Fitting a nanobody to a helix on a bacterial DNA-cytosine methyltransferase

The site on this bacterial DNA-cytosine methyltransferase posed a problem of mixed chemistry. A helix presented glutamates and an asparagine right beside leucine and valine, with loops on its flanks. A binder had to cover the greasy side chains without stripping the polar ones of water and leaving them unpaired.

Target sequence: MGFLFNDPYSKENRRKLRKNQTQAEQKIWSRLKGKNLGFKFFRQYSVGKYILDFYCPKKRLAVELDGGHHLEESHQEYDKMRSFYLQSKNIRVLRFWNNDVLKNPTLILERIVEELNNPS

Starting nanobody: QVQLVESGGGLVQAGGSLRLSCAASGFTFSIIGTRWYRQAPGKEREWVAAIFKSSGNTYYADSVKGRFTISRDNAKNTVYLQMNSLKPEDTAVYYCNVFSLNPNLFVQEYWGQGTQVTVSA

Predicted starting complex, target first:
Amino acid sequence: MGFLFNDPYSKENRRKLRKNQTQAEQKIWSRLKGKNLGFKFFRQYSVGKYILDFYCPKKRLAVELDGGHHLEESHQEYDKMRSFYLQSKNIRVLRFWNNDVLKNPTLILERIVEELNNPS
Amino acid sequence: QVQLVESGGGLVQAGGSLRLSCAASGFTFSIIGTRWYRQAPGKEREWVAAIFKSSGNTYYADSVKGRFTISRDNAKNTVYLQMNSLKPEDTAVYYCNVFSLNPNLFVQEYWGQGTQVTVSA
Repeated sequence: MGFLFNDPYSKENRRKLRKNQTQAEQKIWSRLKGKNLGFKFFRQYSVGKYILDFYCPKKRLAVELDGGHHLEESHQEYDKMRSFYLQSKNIRVLRFWNNDVLKNPTLILERIVEELNNPS
Repeated sequence: QVQLVESGGGLVQAGGSLRLSCAASGFTFSIIGTRWYRQAPGKEREWVAAIFKSSGNTYYADSVKGRFTISRDNAKNTVYLQMNSLKPEDTAVYYCNVFSLNPNLFVQEYWGQGTQVTVSA
């Protein structure tokens, strides 16, 4: 195992990515919880075998945060199957990059509120 | 403070056109979207059209698709409803509705006082 040192990311880079993901998740959740946007959201919500970062059952809307790295071939196939399953359940998914959430959280919330209030 | 002023209503013959305006002022936080509703006498208020600021997307009730067009002038902070090929069943008081997100993360809705549209046969 010595020659498999250091996956593509350094320990410091992995720590930075995890920190940003946690901060972005906390920032979004602080705005979604308690029906602050007018609808109930759940964190880490299970649909079948998949877990959604944030989910509003009444509007069938999931909000997902992404660090933007690292999808191995097996993760890409998993994400494809996951996306197909969610679509088959008529669940709409909004995905945001963690850095975008941290940089401009108001724009992210405006997009979420738009989707919650889509008159369709 | 916050004001929504509808204008542009009036009496028009069937087949005619009107342009409604909704001018917004006094907002200290982002407007997310603007919607038009209408209420005919003895009927419930019904949704007509919407425009969303972030996406620019527009939406219409089936009863007005192809006849009504909603648009936004950001410089004037005004939303318009162009109503063409008007029918007597379009007769109603038309209300502007604005959705915003306040700094405390609550969605707030604001309503104008309404403008009368009357379409004669």

Every structure and every change in binding described here came from a computational model, not from an experiment. Numbering runs sequentially along each chain and follows no antibody scheme. Each mutant was a variant of the nanobody, built on and compared with the best design so far, the incumbent.

The first mutant carried Q108E, at a CDR3 glutamine that had no lasting contact with the target. It was predicted to bind worse. The model could not place it reliably, and the contacts offered no explanation.

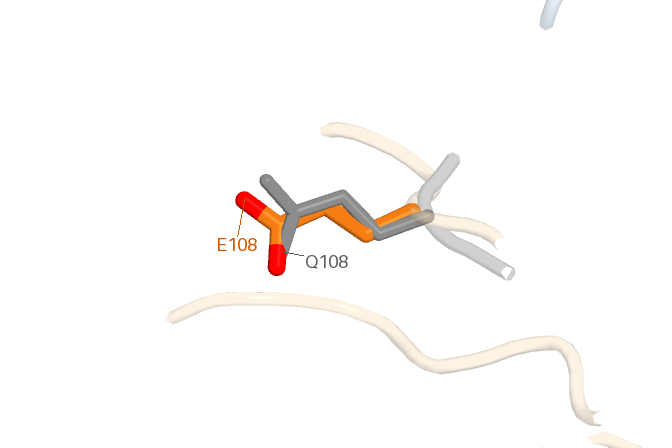
Q108E, with the old side chain in gray and the new one in orange; target residues, blue in these close-ups, are too distant to appear here. In every panel, a dashed line is a polar contact in that particular model; a bond that most other predictions lack is treated as absent in the text.

Next came I32P, G33A and V107L together. In CDR1, I32 lay against target E110 and V113 while G33 made no regular contact, and in CDR3, V107 rested on target L37 and V113. The combination was predicted to impair binding. No dependable binding geometry emerged, and no single replacement could be blamed.

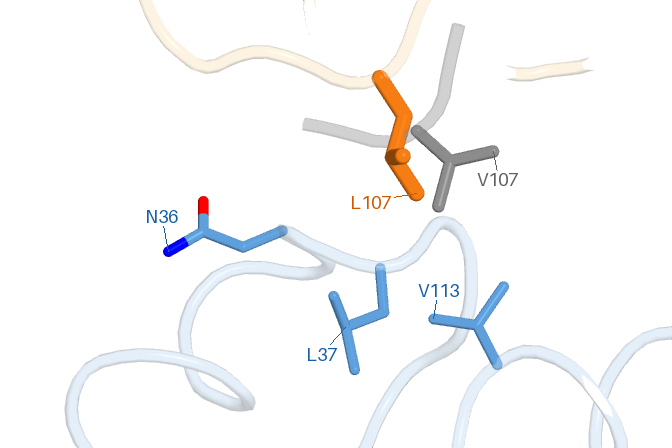
V107L overlaid on the earlier design's pose, with target N36, L37 and V113.

R35H, F52H and N57S altered a CDR1 arginine that grazed target N117, a CDR2 phenylalanine lying on target E114, and an asparagine that brushed that same glutamate. This mutant ranked lower, and its placement was uncertain. Trading phenylalanine for a smaller, more polar ring may have cost packing, though the other replacements could equally have been responsible.

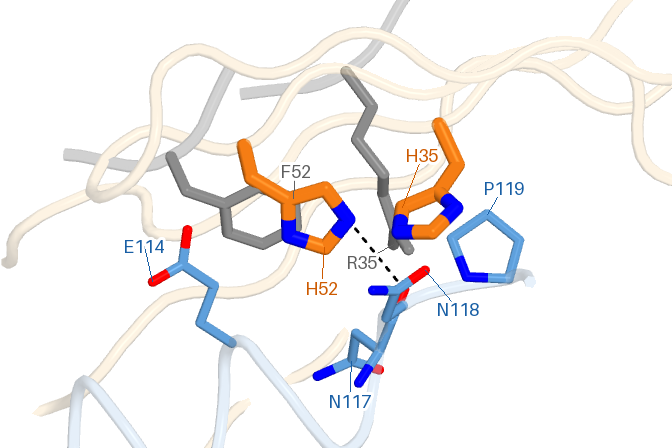
F52H and R35H near target E114, N117, N118 and P119.

F99A removed the CDR3 ring that leaned on target N117. The replacement was predicted to be damaging, and the model found no convincing arrangement for the complex. Alanine was probably too short to fill the space beside the helix.

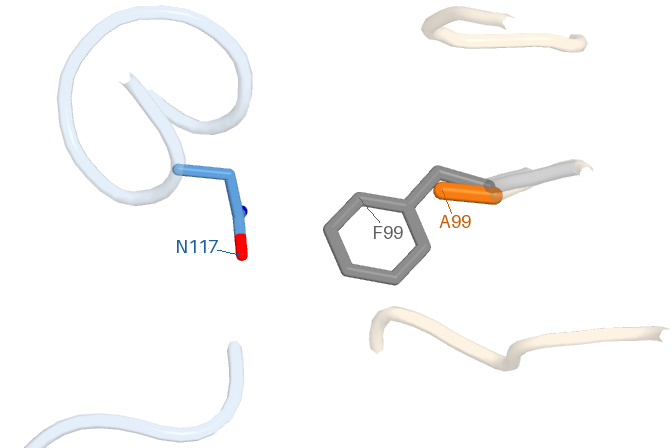
F99A superimposed on the earlier design's pose, beside target N117.

Another mutant combined S54R, Y59W and V107A. In CDR2, S54 skimmed target L107 and E110, and Y59 sat on target N118, while V107 covered target L37 and V113. Predicted binding was about the same, so the incumbent stayed. R54 only brushed the target, but W59 spread over target N118 and P119. A107 kept target L37 and formed a backbone hydrogen bond with target N36, yet lost V113. Gains and losses may have cancelled.

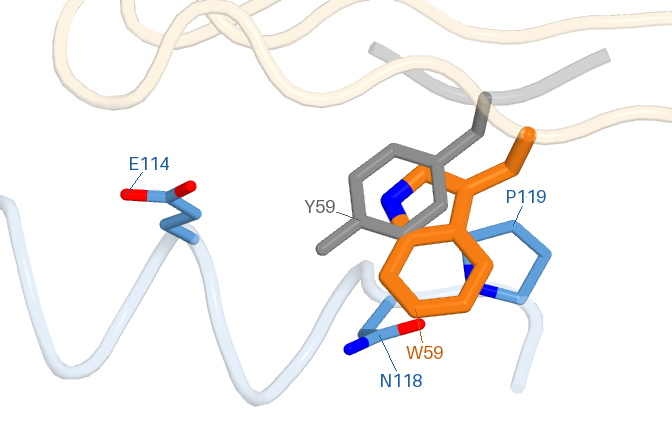
Y59W with target E114, N118 and P119.

I32F, S55E and F99Y changed the isoleucine on target E110 and V113, a CDR2 serine hydrogen-bonded to target E114, and the ring on target N117. The set was predicted to diminish binding and gave no trustworthy model of the complex. Putting a carboxylate next to target E114 was a plausible liability, although it was not tested separately.

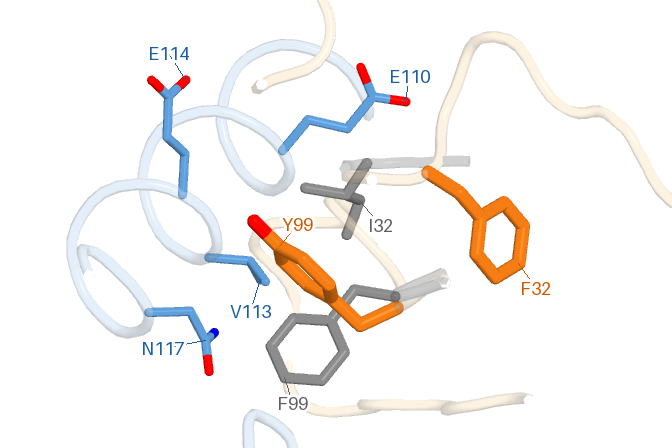
F99Y and I32F laid onto the earlier design's pose, with target E110, V113, E114 and N117.

S54A took the hydroxyl from the serine that only skimmed target L107 and E110. It was predicted to be tolerated, ranking about level with the incumbent, which was kept. The hydroxyl seemed to matter little at this stage, though the mutant's position on the target was uncertain.

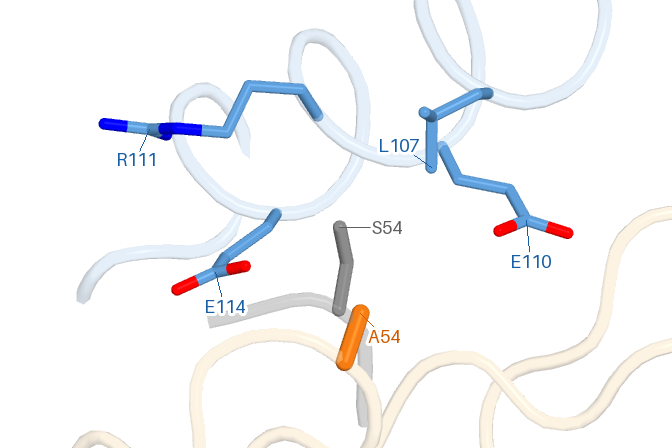
S54A near target L107, E110, R111 and E114.

F99L, F106N and Q108E all fell in CDR3, where F99 touched target N117, F106 touched target N36, and Q108 had no steady partner. This mutant was predicted to bind better and became the incumbent. L99 and N106 kept their predecessors' partners, and E108 still had none. Leucine may have fitted more easily, and asparagine may have suited its polar neighbor. Since Q108E alone had ranked lower, the other two were likelier contributors, but neither was isolated.

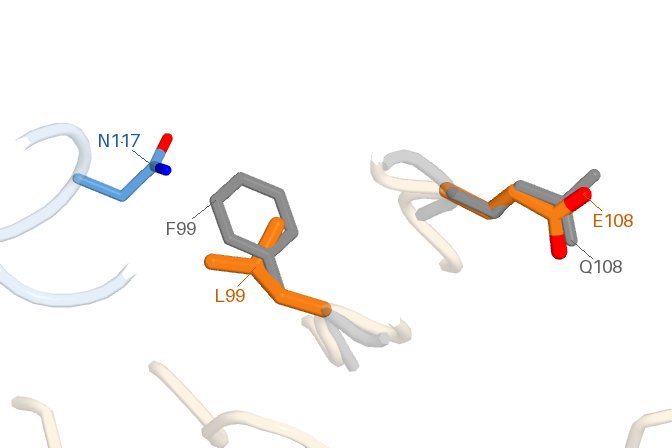
F99L and Q108E, with target N117.

I32P and G33A were then paired with S100V. In this incumbent, I32 touched target V113, while G33 and the CDR3 residue S100 had no consistent target contact. The trio was predicted to boost binding greatly, and all three were carried forward.

P32 lay on target E110 and V113, whereas A33 and V100 stayed off the target. Elsewhere, binder K53 gained a salt bridge to target E110. Binder S54 and Y59 lost hydrogen bonds to target E110 and E114 respectively, and binder V107 slipped off target V113. Proline, alanine and valine each restrict the backbone more than the residue they replaced, so the loops may have been better held in a binding shape. The same CDR1 pair had ranked lower with V107L in the starting design, so its value apparently depended on context.

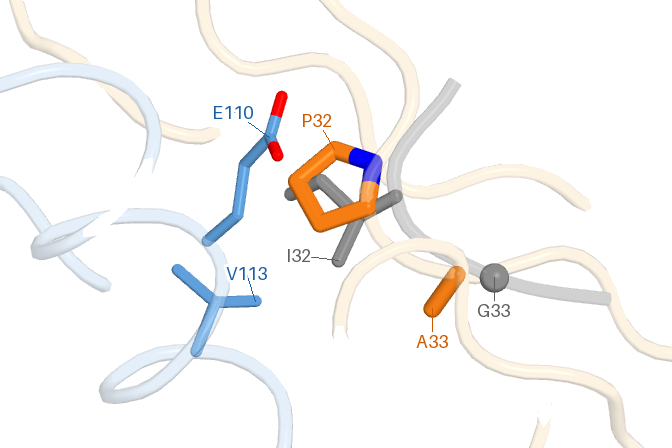
I32P and G33A beside target E110 and V113.

P32R exchanged the proline on target E110 and V113 for arginine. The mutant was predicted to bind far worse and could not be positioned with confidence. Despite the nearby glutamate, a long, charged side chain probably suited this partly greasy spot poorly, and any stiffening from proline was gone.

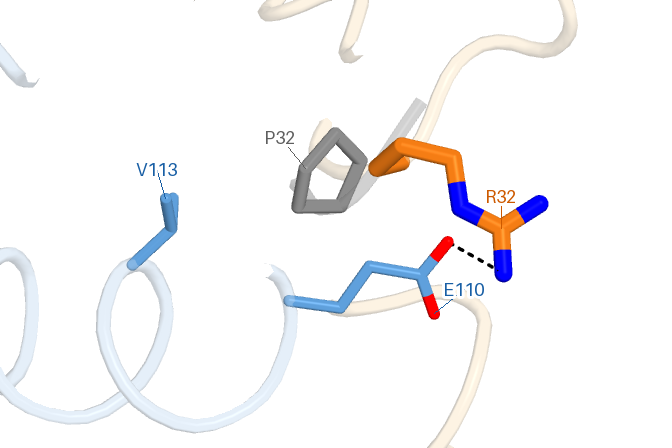
P32R with target E110 and V113.

L99I swapped the leucine on target N117 for its isomer. It ranked lower. I99 lost that contact and merely grazed target V113, although binder N104 and L105 picked up contacts elsewhere. Branching next to the backbone likely kept isoleucine from reaching where leucine and phenylalanine had.

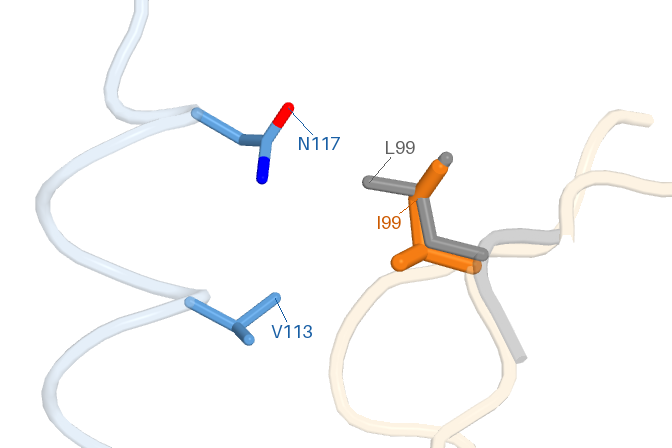
L99I near target V113 and N117.

R35Y replaced the arginine at the fringe of target N117. This was predicted to impair binding, even though Y35 formed a hydrogen bond to that residue's backbone. The contacts did not explain the loss, a reminder that a new hydrogen bond need not be a net gain.

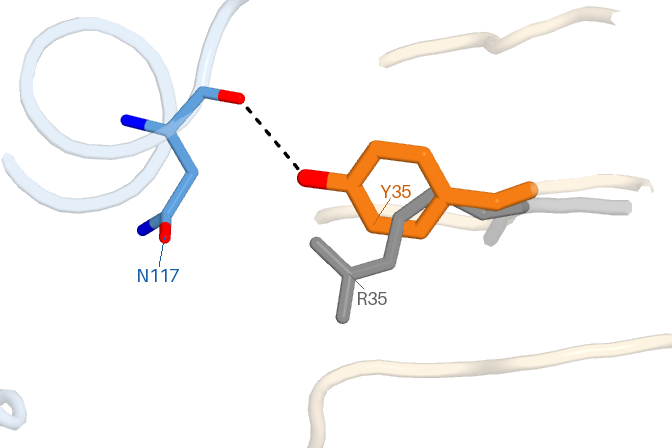
R35Y beside target N117.

V107L was then tried alone, at a valine that rested on target L37 and shared a backbone hydrogen bond with target N36. It was predicted to improve binding, and the mutant took over as incumbent. L107 gave up the hydrogen bond but spanned target L37 and V113, while binder L105 settled onto target P105, T106 and L109. The longer side chain probably bridged the hydrophobic patch better in this background. It had been part of a lower-ranked combination earlier, so a group's result was no verdict on each member.

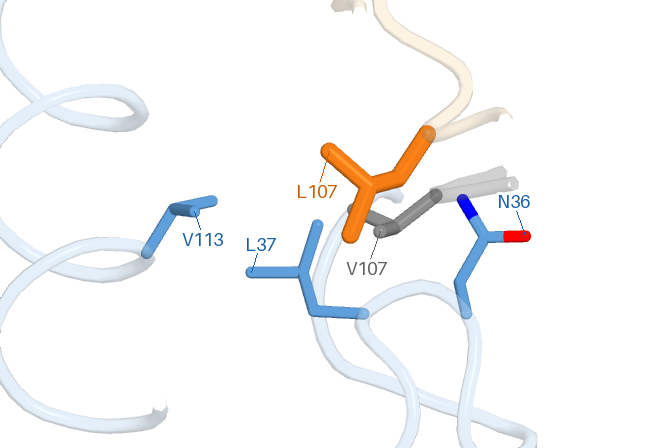
V107L with target N36, L37 and V113.

F52Y, K53S and S55T reworked CDR2. F52 covered target E114, N117 and N118, K53 held the salt bridge to target E110, and S55 hydrogen-bonded to target E114. Together they were predicted to diminish binding. Y52 kept its packing and added a hydrogen bond to the backbone of target N117, and T55 kept its bonds while reaching target R111. S53, however, hardly met target E110, which made the lost salt bridge the likeliest cause, though it was not isolated.

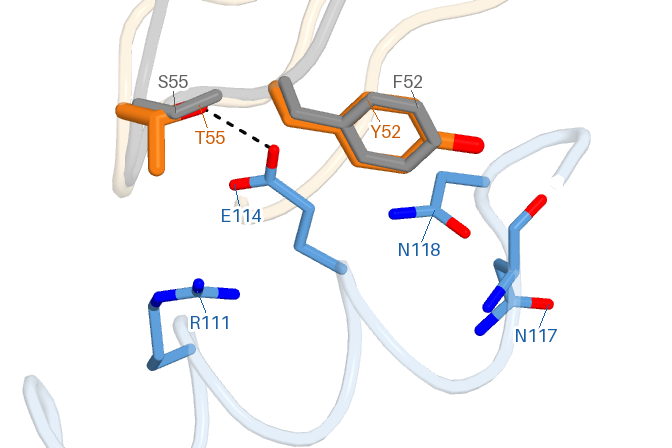
F52Y and S55T among target R111, E114, N117 and N118.

F52I put an aliphatic side chain in place of the ring over target E114, N117 and N118. The replacement was predicted to be severely damaging, and no reliable complex was obtained. A broad, flat ring could probably cover this stretch in a way that isoleucine could not.

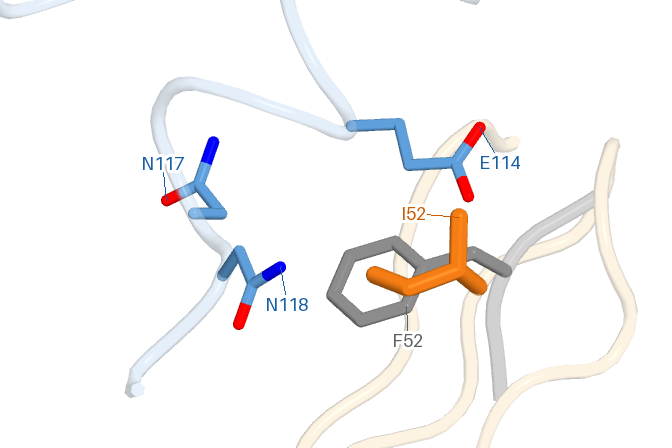
F52I near target E114, N117 and N118.

R35H, Y59W and L99I changed the arginine grazing target N117, the tyrosine on target N118 and P119, and the leucine against target N117. This mutant ranked far lower. H35 and W59 had the same partners as before, while I99 only skimmed target V113 and N117. L99I had already ranked lower alone and probably contributed, but the contacts did not account for the larger drop.

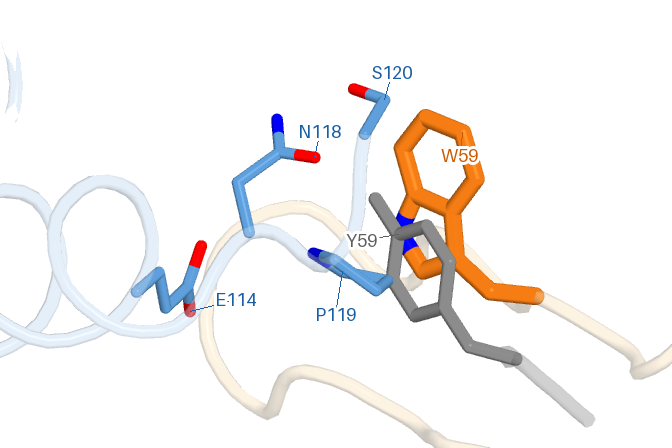
Y59W with target E114, N118, P119 and S120.

The best design overall was the incumbent established by V107L. It carried I32P, G33A, F99L, S100V, F106N, V107L and Q108E, had a confidently modelled interface, and was predicted to bind far better than the start.

Final nanobody: QVQLVESGGGLVQAGGSLRLSCAASGFTFSIPATRWYRQAPGKEREWVAAIFKSSGNTYYADSVKGRFTISRDNAKNTVYLQMNSLKPEDTAVYYCNVLVLNPNLNLEEYWGQGTQVTVSA

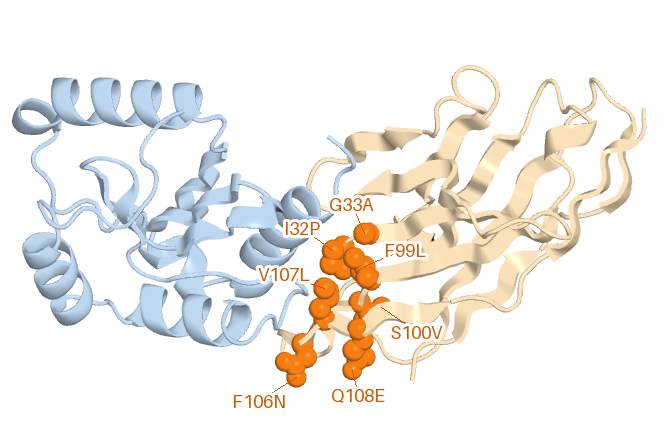
The final complex, with the target in pale blue, the nanobody in pale orange, and side chains that differ from the start as orange spheres.

For this target, the predictions favored nonpolar cover over the hydrophobic patch: binder L107 across target L37 and V113, binder L101 and L105 on target L109, and a compact P32 against target E110 and V113, accompanied by A33 and V100. The glutamates were best met by positive or hydrogen-bonding partners, with binder K53 and S30 at target E110 and binder S55 at target E114. At the end of the helix, the predictions favored an aromatic F52, leucine at binder position 99 against target N117, and binder Y59 and W47 over target P119. Binder N106 supplied a hydrogen bond to target R31.

The binder replacements to avoid, as modelled, were arginine at 32, isoleucine at 52, alanine or isoleucine at 99, and tyrosine at 35. Removing the lysine at 53 or putting an acid at 55 also looked unfavorable, though that evidence came only from combinations.